The target is a CHY zinc finger from Corynebacterium, possibly a single domain of a larger protein.

Target sequence: MAPAPSPRPAIHGVDVDPYGRCCHYRSSVDVIANRCATCNAWWACYQCHEQCADHPFGTVSVDADNTILCGVCGITMGYVLYARTHSCPHCGHGFNPGCALHKELYFHT

Starting binder, a 76-residue minibinder: MKKLSLSEDRRIIRRWIRRFERVLRRSGKDSAEARIIYQWLVRRLRIFLSEFGEEPEANRFGRRSLRELERLLESQ

The site on the target comprised a helical stretch from Glu50 to Cys52, the following loop from Ala53 to Pro56, a second loop from His12 to Asp15, and Trp43 on a strand. The binder faced it with its N-terminal loop and first two helices. All structures and effects on binding described here were computed from predictions of the complex, not measured.

## Step 1: position 40

The first swap put arginine in place of Trp40, which reached from the binder's second helix to pack on target Asp54, His55 and Pro56 and hydrogen-bond to the His55 backbone. Predicted affinity decreased sharply, and the starting binder remained the working design. The variant could not be placed reliably, suggesting that a flexible, charged chain was a poor substitute for the broad ring.

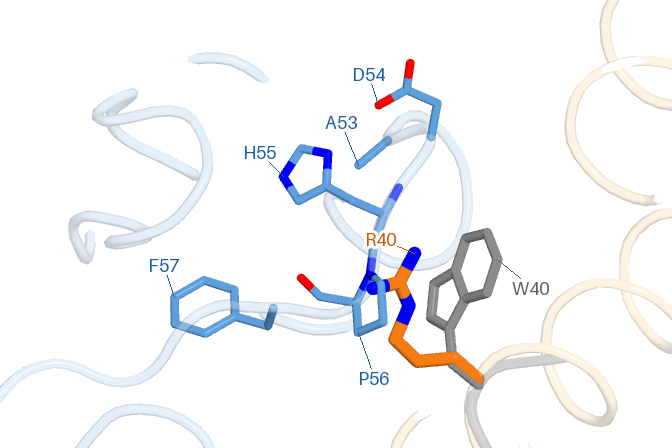
Arginine (orange) in place of Trp40 (gray), laid onto the earlier pose, with target residues Ala53 to Phe57 in blue. The close-ups each come from a single predicted structure, whose polar contacts are dashed; the description keeps to bonds found in a majority of the models.

## Step 2: position 4

Isoleucine was tried in place of Leu4, a binder loop residue resting on target Cys52. Predicted affinity was essentially unchanged, and leucine stayed. Isoleucine made the same contact, as might be expected of a similar hydrophobic group, although binder Met1 lost its backbone hydrogen bond to target Gly13.

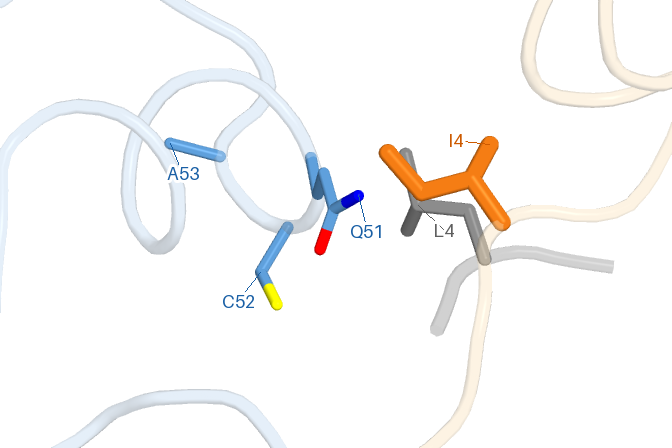
Isoleucine in place of Leu4, beside target Gln51, Cys52 and Ala53.

## Step 3: position 43

Asparagine went in place of Arg43, on the binder's second helix, which packed against target Glu50 and formed a salt bridge with it. A large decrease in predicted affinity ruled the swap out. No dependable binding pose emerged, probably because short, neutral asparagine offered neither the reach nor the charge to pair with the glutamate.

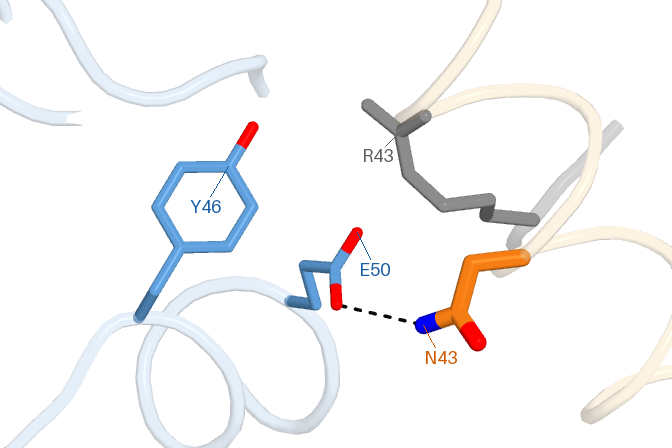
Asparagine in place of Arg43, with target Tyr46 and Glu50.

## Step 4: position 44

Next came glutamine in place of Arg44. This neighboring binder residue hydrogen-bonded to the backbone of target Glu50 and Gln51 and packed on Gln51. Predicted affinity decreased steeply, so arginine was retained. The variant's placement was uncertain. Glutamine can donate hydrogen bonds, but perhaps could not reproduce the span of arginine's guanidinium group.

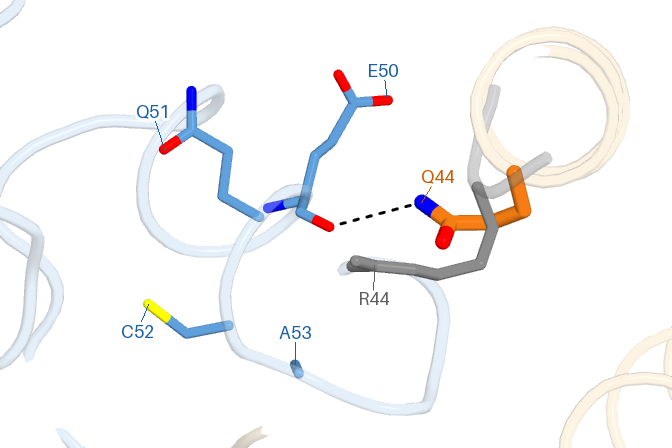
Glutamine in place of Arg44, near target Glu50 to Ala53.

## Step 5: position 16

In the binder's first helix, glutamine was put in place of Trp16, which hydrogen-bonded to the backbone of target Asp54 and lay against His55 and Pro56. The swap brought a large decrease in predicted affinity and was dropped. The complex was no longer modelled with confidence. An amide can mimic tryptophan's hydrogen bond donor, so the missing ring surface was the likelier cause.

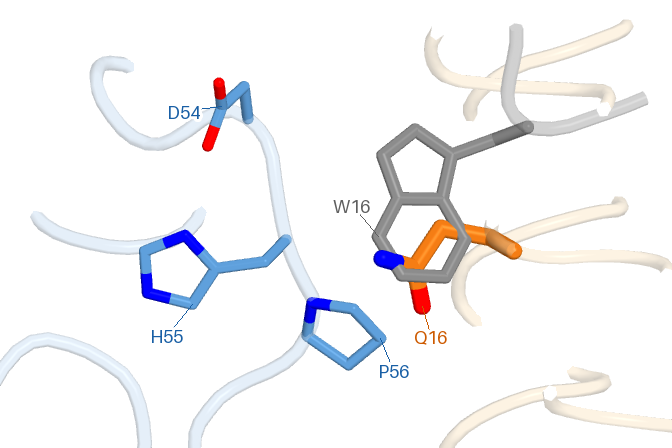
Glutamine in place of Trp16, alongside target Asp54, His55 and Pro56.

## Step 6: position 2

Phenylalanine was introduced in place of Lys2, a binder loop residue that only grazed target Cys52. Predicted affinity decreased, and lysine was kept. The variant had no well-defined pose, a result that lysine's marginal contact did not explain.

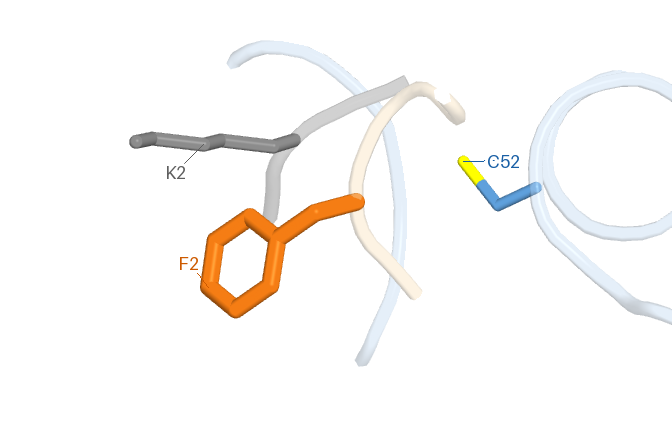
Phenylalanine in place of Lys2, superimposed on the earlier pose near target Cys52.

## Step 7: position 75

This step put alanine in place of Ser75, which sat on the binder's third helix without any consistent target contact. Predicted affinity held about level, and the swap was not adopted. Alanine also stayed clear of the target, which presumably left it little opportunity to matter.

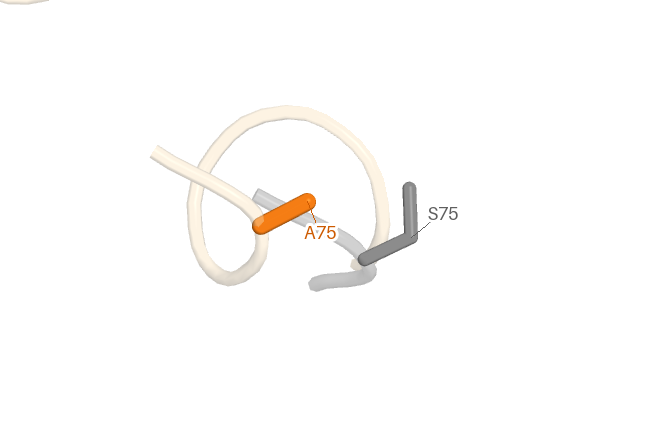
Alanine in place of Ser75, with no target residue near enough to draw.

## Step 8: position 44

Methionine was tested in place of Arg44, the binder's link to the backbone of target Glu50 and Gln51. Predicted affinity decreased greatly, leaving the working design as it was. No trustworthy pose was found. Methionine is long and flexible but cannot donate hydrogen bonds, so a long chain alone appeared insufficient.

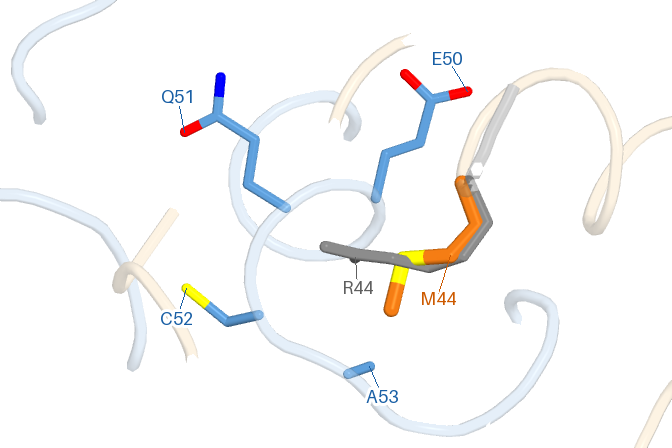
Methionine in place of Arg44, overlaid on the earlier pose with target Glu50 to Ala53.

## Step 9: position 43

Glutamate in place of Arg43 reversed the charge of the binder residue paired with target Glu50. The decrease in predicted affinity was large, and the swap was discarded. The binder's position became uncertain. Like charges may have repelled, though the asparagine result suggested that losing arginine was damaging enough.

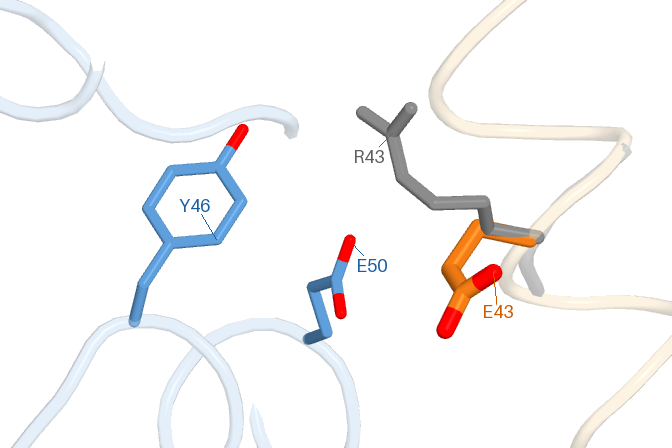
Glutamate in place of Arg43, set on the earlier pose beside target Tyr46 and Glu50.

## Step 10: position 44

Isoleucine was placed at binder position 44, where arginine both packed on target Gln51 and bonded to the nearby backbone. Predicted affinity decreased heavily, and Arg44 stayed. The prediction gave no secure arrangement of the two proteins. A short, branched hydrocarbon presumably left the target's backbone oxygens without a partner.

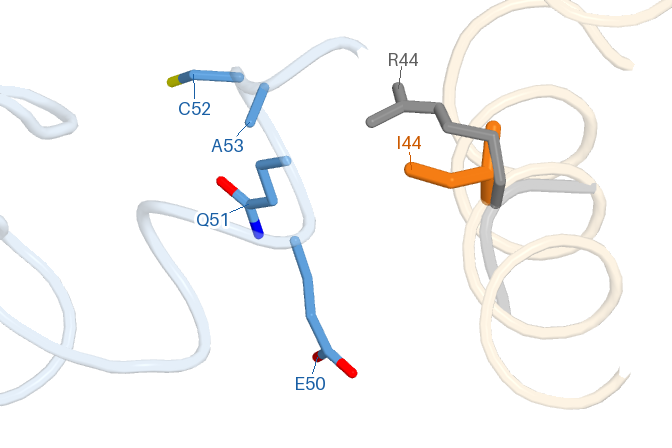
Isoleucine in place of Arg44, laid onto the earlier pose near target Glu50 to Ala53.

## Step 11: position 44

Tyrosine in place of Arg44 brought an aromatic ring to the binder position that engaged target Glu50 and Gln51. This swap, too, was rejected after a large decrease in predicted affinity, with the pose left in doubt. Since polar, aliphatic and aromatic replacements had all fared badly, the position seemed to need arginine's combination of reach, positive charge and multiple donors.

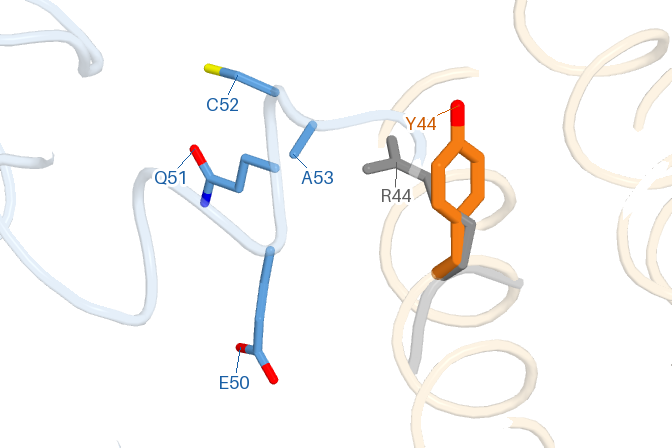
Tyrosine in place of Arg44, superimposed on the earlier pose with target Glu50 to Ala53.

## Step 12: position 40

Glutamate was tried in place of Trp40, the binder ring covering target Asp54 to Pro56. Predicted affinity decreased drastically, so tryptophan remained. No convincing complex was predicted. An acid near Asp54 may have been unfavorable, but arginine had also fared badly, pointing to the lost ring as the shared cause.

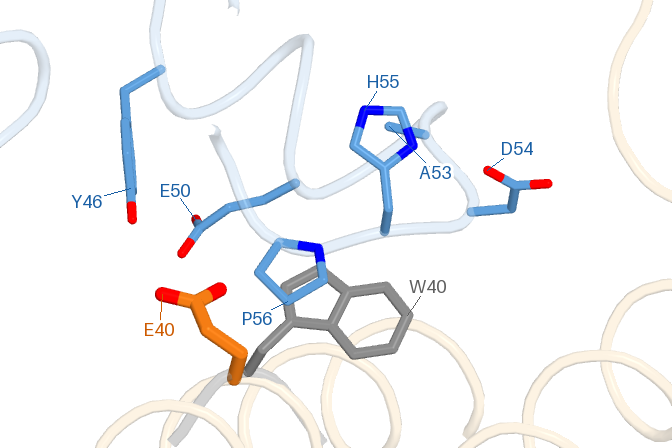
Glutamate in place of Trp40, overlaid on the earlier pose with target Tyr46, Glu50 and Ala53 to Pro56.

## Step 13: position 16

Arginine went in place of Trp16, which met the same target loop at the Asp54 backbone, His55 and Pro56. With a large decrease in predicted affinity, the swap was set aside. Its pose was unreliable. As with glutamine, hydrogen bond donors apparently could not compensate for a flat, rigid packing surface.

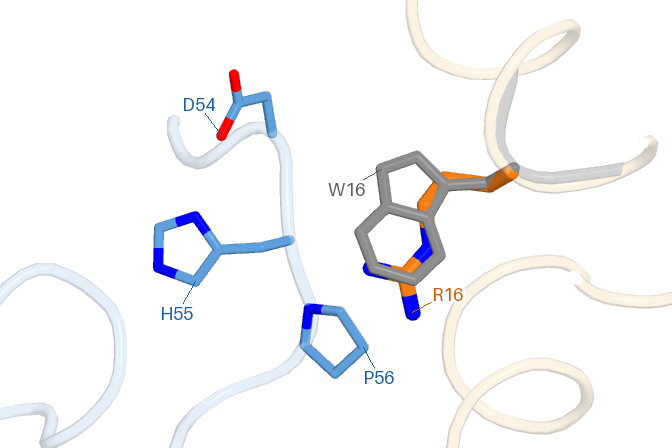
Arginine in place of Trp16, set on the earlier pose beside target Asp54 to Pro56.

## Step 14: position 1

At the binder's N-terminus, asparagine was put in place of Met1, which packed on target His12, Trp43 and Cys52 and shared a backbone hydrogen bond with Gly13. Predicted affinity barely moved, and methionine was kept. Asparagine merely brushed target Gly13, Val14 and Val16, so methionine's extensive contacts evidently contributed less than their appearance suggested.

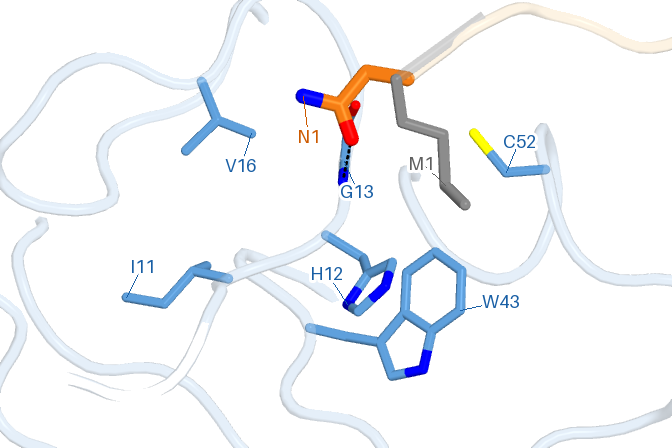
Asparagine in place of Met1, among target Ile11, His12, Gly13, Val16, Trp43 and Cys52.

## Step 15: position 40

Isoleucine in place of Trp40 offered a smaller hydrophobic binder residue where the ring had packed on target Asp54, His55 and Pro56. Predicted affinity decreased sharply, and the working design stood. The variant lacked a settled pose. Hydrophobicity alone seemed inadequate, and all three replacements at this position suggested a need for tryptophan's size and shape.

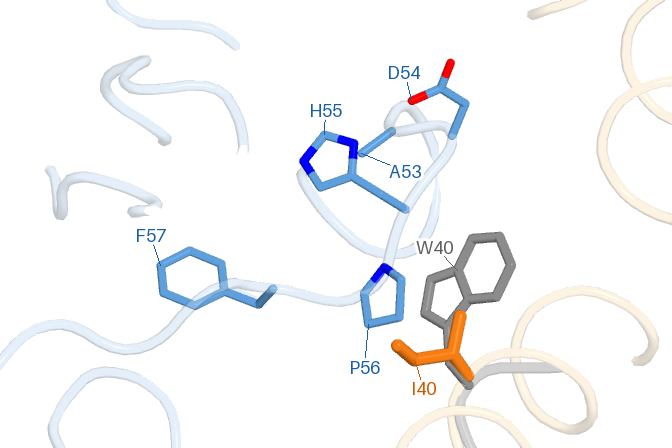
Isoleucine in place of Trp40, laid onto the earlier pose with target Ala53 to Phe57.

## Step 16: position 47

Leucine was put in place of Ile47, which packed from the binder's second helix onto target Glu50 and Gln51. Predicted affinity increased, and this variant became the working design.

Leucine packed only on Glu50, while Gln51 gained a contact with binder Lys3 and a backbone hydrogen bond with binder Leu4. Binder Trp40 lost its hydrogen bond to the target's His55 backbone. Moving the side chain's branch outward may have let the N-terminal loop settle against Gln51.

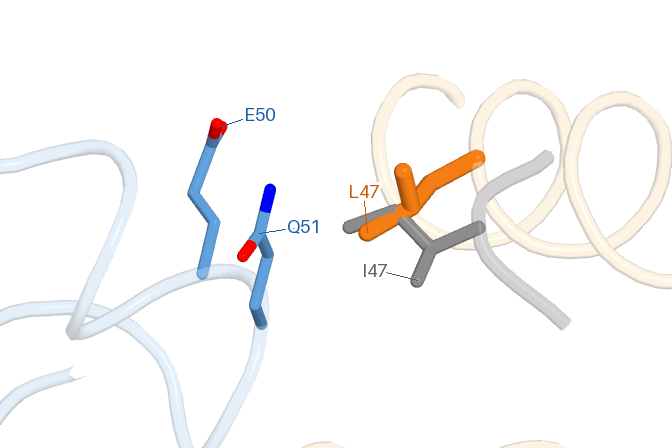
Leucine in place of Ile47, next to target Glu50 and Gln51.

## Step 17: position 3

On the Leu47 background, proline was introduced in place of Lys3, the binder loop residue now resting on target Gln51. Predicted affinity increased greatly, and the swap was carried forward.

Proline packed on target Val14, which lysine had touched in the starting design, and binder Met1 gained packing against target Gly13. The proline ring restricts backbone motion, so it may have steadied the loop while presenting a nonpolar surface to the valine.

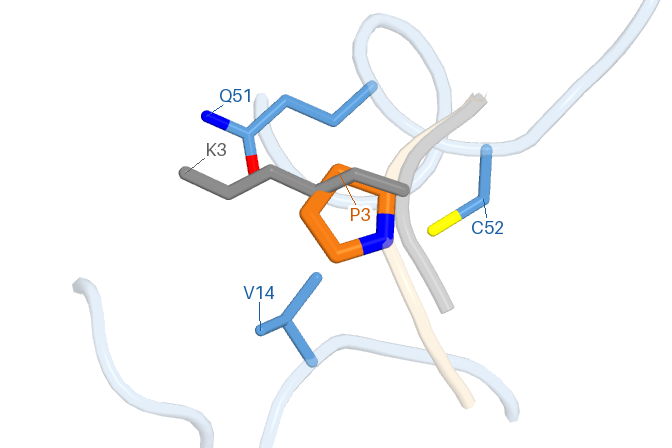
Proline in place of Lys3, with target Val14, Gln51 and Cys52.

The best design overall combined Pro3 and Leu47. Its interface was modelled with confidence, and its predicted affinity was far above that of the starting binder.

Final sequence: MKPLSLSEDRRIIRRWIRRFERVLRRSGKDSAEARIIYQWLVRRLRLFLSEFGEEPEANRFGRRSLRELERLLESQ

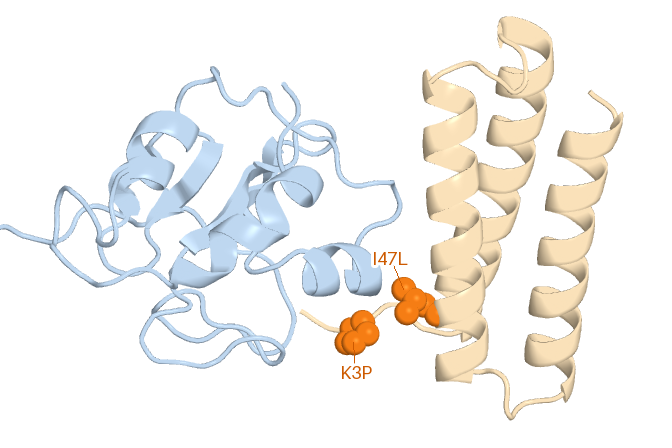
The final complex, with the target in pale blue, the binder in pale orange and the changed side chains, Pro3 and Leu47, as orange spheres.

Taken together, the predictions favored tryptophans at binder positions 16 and 40 to cover the target's Asp54 to Pro56 loop. They also favored arginines at binder positions 43 and 44, one pairing with target Glu50 and the other bonding to the target backbone, at Glu50 and Ala53 in the final model. Binder Ile12 and Arg15 also met target Asp54, but were never varied.

Around this core, the predictions preferred leucine at binder position 47 and proline at position 3, while positions 1, 4 and 75 tolerated the swaps tried. They argued against phenylalanine at position 2 and, most strongly, against giving up either of the core tryptophans or arginines, even for a residue that preserved hydrophobicity or hydrogen bonding.